Researcher: An exposed strand offers backbone hydrogen bonds, but a partner must also suit the mixture of greasy and charged side chains around it. That is the problem at this site on EF-hand domain-containing family member C2-like isoform X2, from Sinocyclocheilus.

The target sequence, possibly a single domain, is: MDIQLFEHEIITLGRNYSSREQPEVDLGLVLAVAQDQLKKNNFENFTDMIRAFAHEDRDRSGHLSSKEAQIILKALRLPLSDDLLRALLEKFQDESEKIDYHAFLSGINWRENPAPAVPPDVTVKGL

The starting minibinder, of 89 residues, is: SERILRRIERIVRRLLREGTERSYRRIIRIIRRRLERLIREGDDEGLERFARRINRIFREYNVKGQIEIKGEFVTLEMWVPKDLASHHQ

A model of the two together, with the target as the first chain:
């Protein structure tokens, strides 16, 4: 006889909205740091990346899970630290926890979409 | 928008059919993120519509839980099944 155990989860959110504006600025900084690292490591293999993502996207949804994206990027030896990569992918994760990989790959392509220069003493937390 | 809502509903239905602790925890994250976005945008009509649609899905799958809007507060509650071997995730 199997007994199914349950845990009661409760989440309460306040509707006081206006003071909770989230920073679009953080995306720009994370992209600039990522592009700088790719440029310093002479990573230019963006065509192979988009091809690999498109191959894995069997539904042609333009989206992949974060796990699928990370597997592809590691196989292609993307020269970003794990912490930076996770922070970056989080910025492109939608409400269903899938990655818009067209937007992600366009954002890190320093040749086609160069980001502003990174200030000398700025670091992304956890990097 | 209605396209984002339909995609979320499809995903929630799929996760409820899986019926694992992990899938229920993912449902909670998805719903929380959508609620936070709708609250941040001040989209009161969208917030009410989302709650109604999710509550309908919970009834459809006999899930113990609900989204409740009471004045300035929005509450999500769910009874989440526990996996006997998954307490450190």
């Amino acid at each position: 006889m199997d007994i199914q155990l349950f845990e009661h989860e409760i989440i309460t959110l306040g509707r006081n909205y206006s003071s909770r504006e989230q920073p679009e600025v953080d995306l720009g900084l994370v992209l600039a740091v990522a592009q700088d690292q790719l440029k310093k490591n002479n990573f230019e293999n963006f065509t192979d990346m988009i091809r690999a993502f498109a191959h894995e996207d069997r539904d042609r949804s333009g989206h992949l899970s974060s796990k699928e994206a990370q597997i592809i990027l590691k196989a292609l030896r993307l020269p970003l630290s794990d912490d930076l990569l996770r922070a970056l992918l989080e910025k492109f994760q939608d409400e269903s926890e899938k990655i818009d990989y067209h937007a992600f790959l366009s954002g890190i392509n320093w040749r086609e979409n160069p980001a502003p220069a990174v200030p000398p003493d700025v670091t992304v937390k956890g990097l | 928008s209605e396209r984002i809502l339909r995609r979320i509903e499809r995903i929630v239905r799929r996760l409820l059919r899986e019926g694992t602790e992990r899938s229920y925890r993912r449902i909670i994250r998805i719903i929380r993120r959508r609620l936070e976005r709708l609250i941040r945008e001040g989209d009161d009509e969208g917030l009410e519509r989302f709650a109604r649609r999710i509550n309908r899905i919970f009834r459809e799958y006999n899930v113990k839980g609900q989204i409740e809007i009471k004045g300035e507060f929005v509450t999500l509650e769910m009874w989440v099944p526990k996996d006997l071997a998954s307490h450190h995730q």

How do they meet?

Modeller: Every structure and binding outcome here is predicted, and none is measured. The binder's second strand pairs with the target strand running through Glu7, Glu9, Ile11 and Leu13, while its second helix lies against the side chains. Each trial makes one or more swaps in the incumbent, the best binder so far.

Researcher: How does leucine 35 to lysine, with aspartate 44 to asparagine, stack up against the start?

Modeller: It is predicted to fall behind. Binder Leu35, in the second helix, rests on target Leu13, and binder Asp44, in the third, forms a salt bridge with target Arg15. The variant has no reliable placement. Either adding charge at a greasy contact or removing the bridge could be responsible.

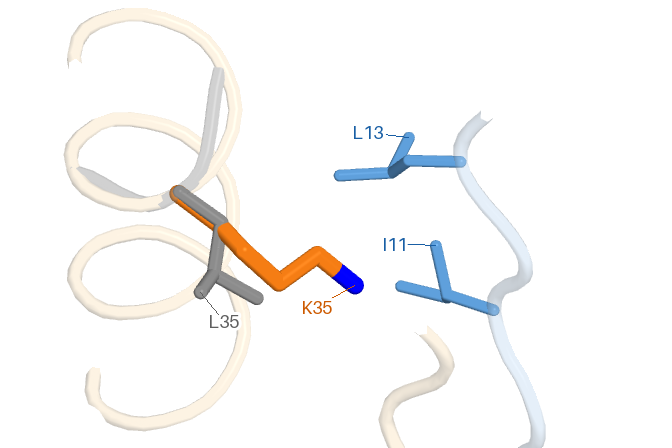
Leucine 35 to lysine, overlaid on the earlier pose, with the old side chain gray, the new one orange, and target Ile11 and Leu13 blue. Each close-up shows one of several predicted models, with close polar atoms joined by dashes; a bond that most other predictions lack is treated as absent in the text.

Researcher: Does isoleucine 39 to valine show enhanced affinity?

Modeller: No, predicted affinity is diminished. Binder Ile39 reaches from the second helix to target Leu13 and Arg15. With valine the docking is uncertain, perhaps because the shorter side chain fills that space less well.

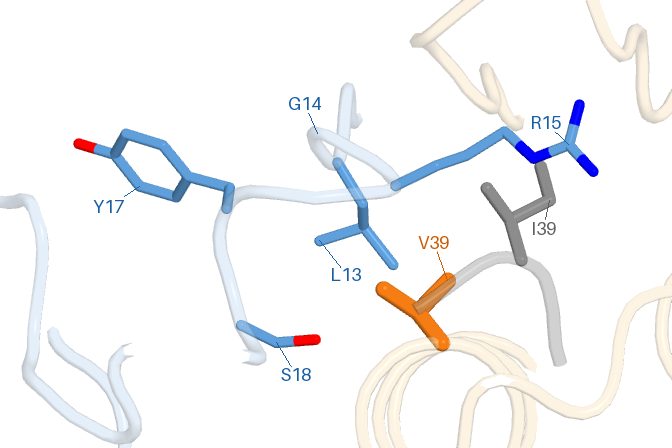
Isoleucine 39 to valine, with target Leu13, Arg15 and Tyr17.

Researcher: Does arginine 32 to lysine, with glutamate 72 to tyrosine, enhance binding?

Modeller: Yes, the predicted gain is large, and this becomes the incumbent. Either residue at binder position 32 touches target Ile11. In the binder's loop, Tyr72 keeps the backbone hydrogen bond to target Arg15 and adds packing against target Val25. The binder also shifts, giving up contacts with target Ser96 and Glu97 and gaining others with target Pro120, Val122 and Val124. This trial alone cannot divide the credit.

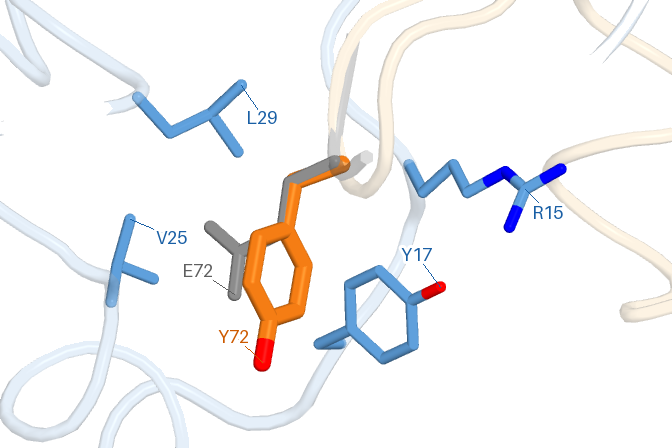
Glutamate 72 to tyrosine, with the old binder overlaid on the new pose, beside target Arg15 and Val25.

Researcher: Is tyrosine 72 to glutamate, with glutamate 77 to aspartate, favourable?

Modeller: No, it is modelled as unfavourable. Binder position 72 loses target Val25. On the pairing strand, binder Asp77 keeps glutamate's salt bridge to target Lys40 but loses its contacts with target His8 and Ile10. Either swap could account for the decline.

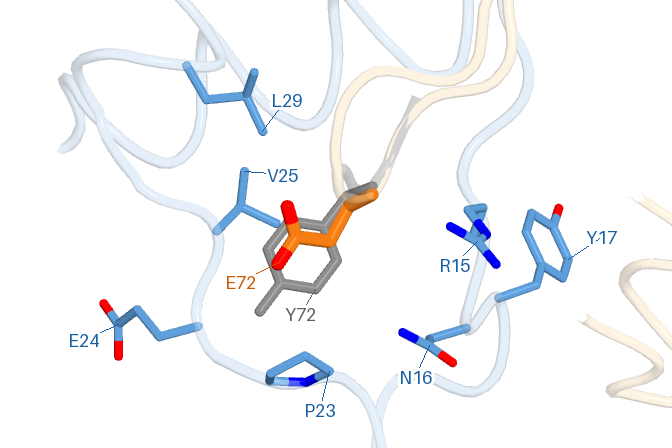
Tyrosine 72 to glutamate, with target Arg15, Asn16 and Val25.

Researcher: Would tryptophan 79 to isoleucine count as affinity-maturing?

Modeller: Yes, it raises predicted affinity and is carried forward. Both side chains lie against target Phe6 and His8, while contacts elsewhere rearrange around target Val122, Thr123 and Val124. Isoleucine's branched shape may suit the binder's strand, but the local contacts do not explain the gain.

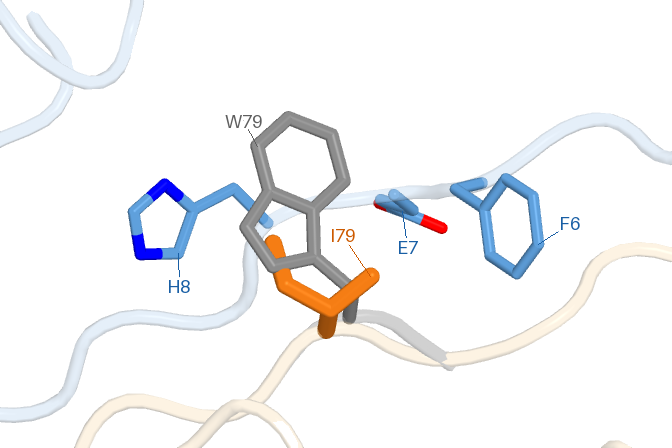
Tryptophan 79 to isoleucine, with target Phe6, Glu7 and His8.

Researcher: Should lysine 32 to arginine go into affinity maturation?

Modeller: It is optional, as predicted binding seems unaffected, so lysine stays. Both offer a long hydrocarbon stem to target Ile11. That suggests the tyrosine drives the earlier paired gain.

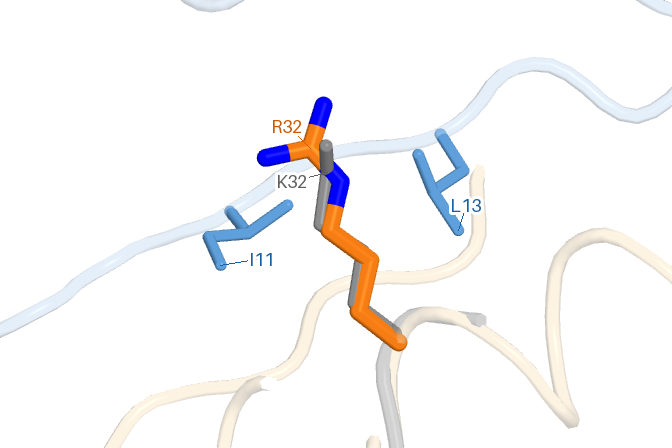
Lysine 32 to arginine, with target Ile11 and Leu13.

Researcher: How does lysine 70 to phenylalanine compare with the incumbent?

Modeller: It comes out behind in the prediction. Binder Lys70, on the first strand, touches target Pro119 and Pro120 and hydrogen-bonds to the backbone of target Val118. Phenylalanine keeps the proline contacts and adds target Val33, but cannot make that bond, which may matter more than extra packing.

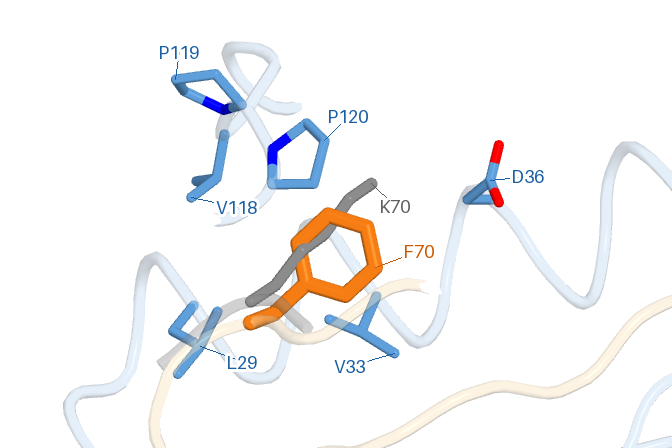
Lysine 70 to phenylalanine, with target Val33, Val118, Pro119 and Pro120.

Researcher: Does phenylalanine 73 to tyrosine, with valine 80 to lysine, give higher affinity?

Modeller: No, computed affinity is greatly diminished. Binder Phe73 sits in a mostly hydrophobic pocket that includes target Leu29, Val30, Val33, Leu84 and Ala87. Along the same strand, binder Val80 pairs with the backbone of target Glu7 and touches target Glu9. No dependable complex emerges, and either swap could be the cause.

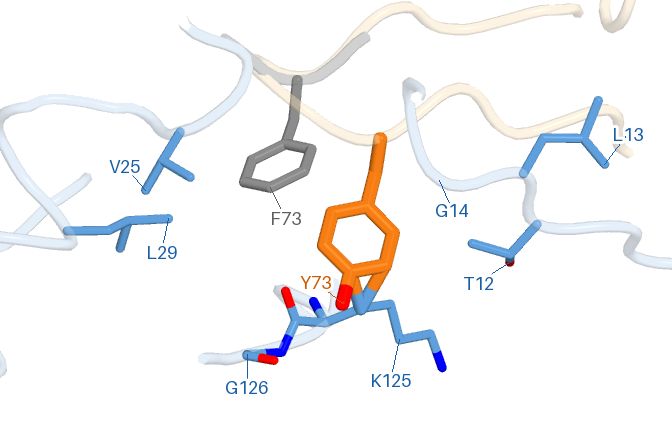
Phenylalanine 73 to tyrosine, with target Thr12, Val25 and Leu29.

Researcher: Does phenylalanine 73 to asparagine strengthen binding?

Modeller: No, it sharply reduces predicted binding. The binder no longer docks convincingly. A small polar amide is probably a poor replacement for the ring among those greasy side chains.

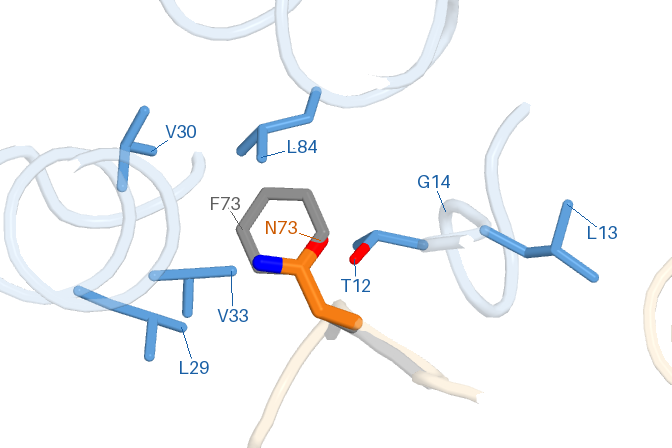
Phenylalanine 73 to asparagine, overlaid on the earlier pose, with target Leu29, Val30, Val33 and Leu84.

Researcher: Is tyrosine 72 to arginine a favourable change?

Modeller: No, the prediction is unfavourable. Arginine keeps the backbone bond to target Arg15, touches target Tyr17 and forms a salt bridge with target Asp26, but loses target Val25. Glutamate also lacks that contact, so aromatic packing may serve this position better than either charge.

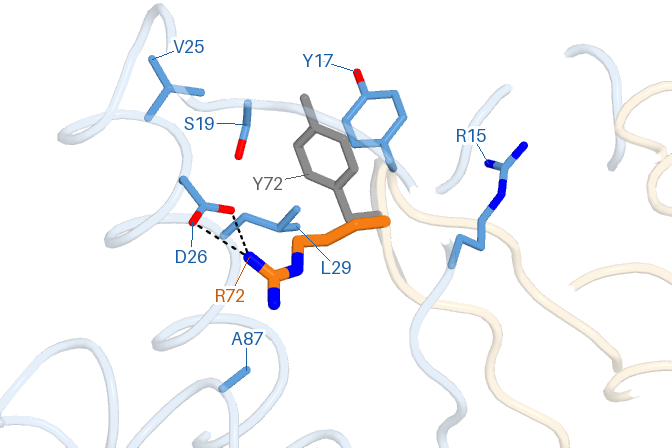
Tyrosine 72 to arginine, with target Arg15, Tyr17, Val25 and Asp26.

Researcher: Would leucine 76 to tryptophan mature affinity?

Modeller: No, it severely erodes predicted affinity. Binder Leu76 pairs through its backbone with target Ile11, and the variant cannot be placed with confidence. Tryptophan has the same backbone groups, so its bulk may be disturbing the strand pairing or the binder's own fold.

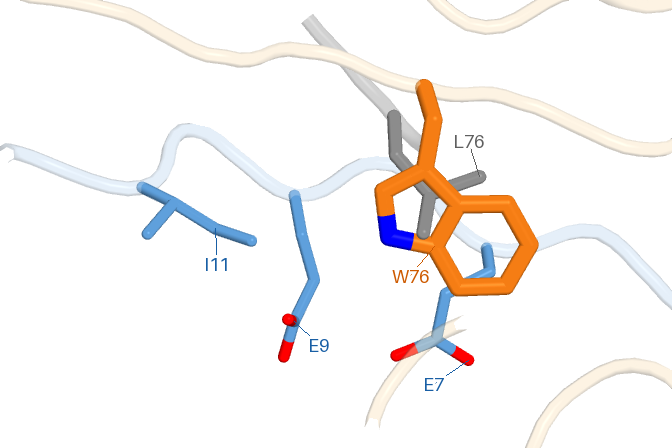
Leucine 76 to tryptophan, with target Glu7, Glu9 and Ile11.

Researcher: Should phenylalanine 73 to tyrosine go forward on its own?

Modeller: No, it seems to undermine modelled binding badly. Again there is no trustworthy pose, so this swap is damaging even without the lysine at binder position 80. The pocket may lack room or a hydrogen-bonding partner for the added hydroxyl.

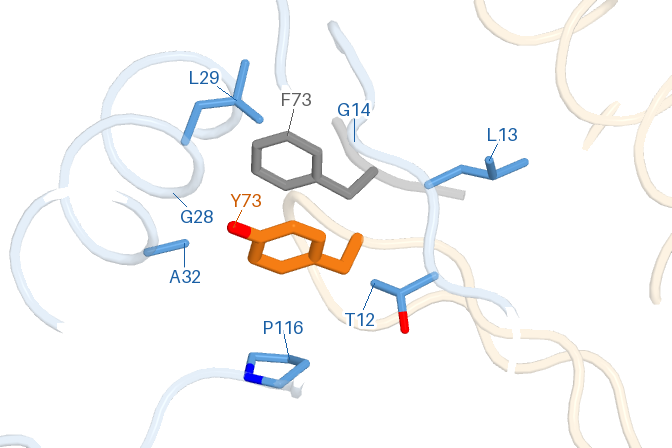
Phenylalanine 73 to tyrosine, with target Thr12, Leu29 and Ala32.

Researcher: Where does glutamate 77 to arginine stand against the incumbent?

Modeller: Far behind on predicted binding. Binder Glu77 hydrogen-bonds to target His8, touches target Ile10 and pairs with the charge of target Lys40. Arginine leaves the docking unresolved, plausibly because it brings a positive charge toward that lysine.

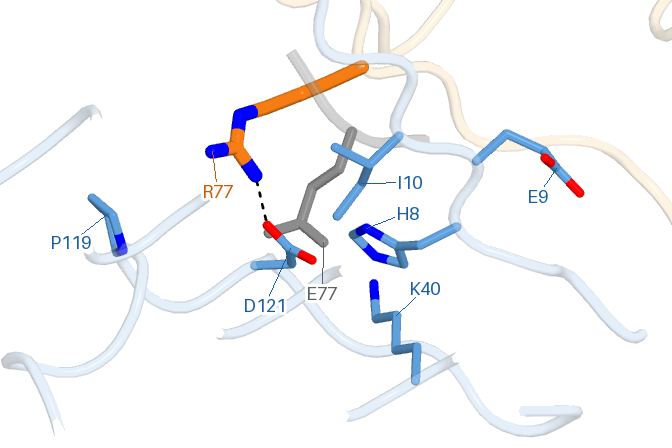
Glutamate 77 to arginine, with target His8, Ile10 and Lys40.

Researcher: Does leucine 35 to phenylalanine show enhanced affinity?

Modeller: No, expected affinity is much diminished. The ring still meets target Leu13, but binder Glu36 loses its contact there. Farther off, contacts with target Pro119 and Val124 are lost and one with target Ile11 appears. The larger side chain may alter how the helix sits.

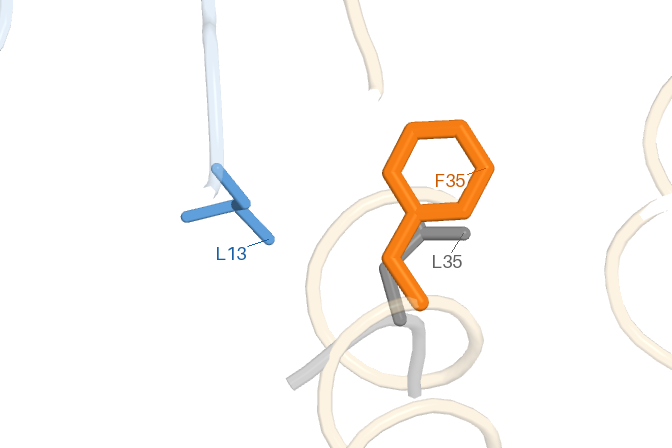
Leucine 35 to phenylalanine, with target Leu13.

Researcher: Does isoleucine 39 to valine, with phenylalanine 73 to leucine, improve binding?

Modeller: No, predicted binding drops steeply. Both swaps shrink hydrophobic side chains, one over target Leu13 and one in the pocket, and no credible pose results. Valine is already a setback alone, so leucine's share is unknown.

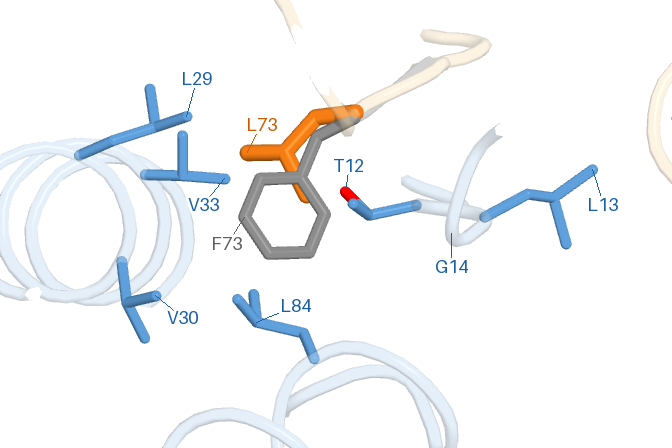
Phenylalanine 73 to leucine, overlaid on the earlier pose, with target Leu29, Val30, Val33 and Leu84.

Researcher: Is glutamate 77 to aspartate favourable by itself?

Modeller: Yes, it is predicted to be favourable and joins the incumbent. Aspartate keeps the hydrogen bond to target His8, the contact with target Ile10 and the bridge to target Lys40, and now also packs against that lysine. Elsewhere, binder Ile28 gains target Ile11, and hydrogen bonds form to target Asn16 and Arg20. The shorter acid may allow a closer fit. Its earlier paired loss may therefore reflect the missing binder Tyr72, though position 79 also differs between those designs.

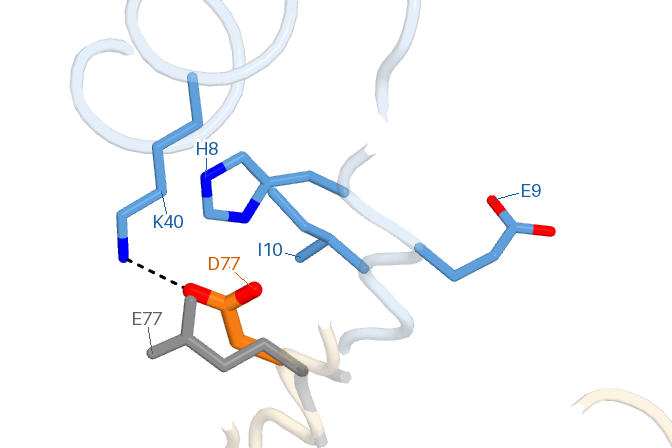
Glutamate 77 to aspartate, with target His8, Ile10 and Lys40.

Researcher: Would isoleucine 28 to aspartate be affinity-maturing?

Modeller: No, it heavily erodes computed affinity. Binder Ile28, in the second helix, lies against target Glu9 and Ile11, whereas the variant has no reliable placement. Aspartate probably sacrifices hydrophobic packing while repelling the glutamate.

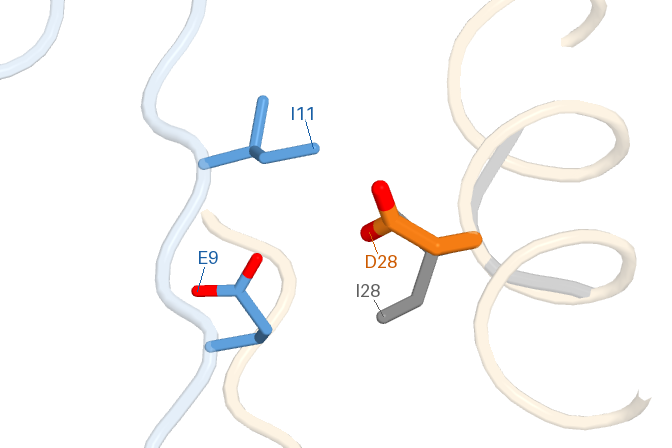
Isoleucine 28 to aspartate, overlaid on the earlier pose, with target Glu9 and Ile11.

Researcher: Which design is best overall?

Modeller: The one carrying arginine 32 to lysine, glutamate 72 to tyrosine, glutamate 77 to aspartate and tryptophan 79 to isoleucine. It is predicted to be far better than the start, with a confidently modelled interface.

Its sequence is: SERILRRIERIVRRLLREGTERSYRRIIRIIKRRLERLIREGDDEGLERFARRINRIFREYNVKGQIEIKGYFVTLDMIVPKDLASHHQ

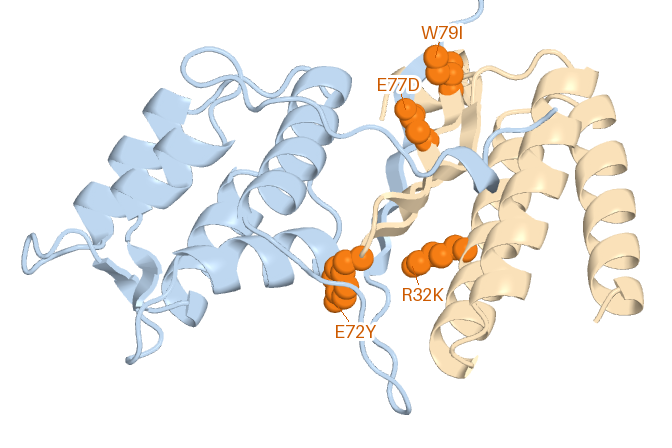
The final complex, with the target pale blue, the binder pale orange and side chains that differ from the start as orange spheres.

Researcher: What does this target want from a binder?

Modeller: The predictions favour backbone pairing through binder positions 74, 76, 78 and 80, supported by closely fitted side chains. On the binder, they favour phenylalanine at 73 for the hydrophobic pocket, tyrosine at 72, a hydrogen-bonding lysine at 70, a short acid at 77 facing target Lys40, and isoleucine over tryptophan at 79. In the binder's helix they favour aliphatic Ile28, Leu35 and Ile39 over the target strand, with either lysine or arginine at 32. They disfavour polar groups at binder position 73, aromatic bulk at 35 or 76, a shorter side chain at 39, positive charge at 77 and negative charge at 28.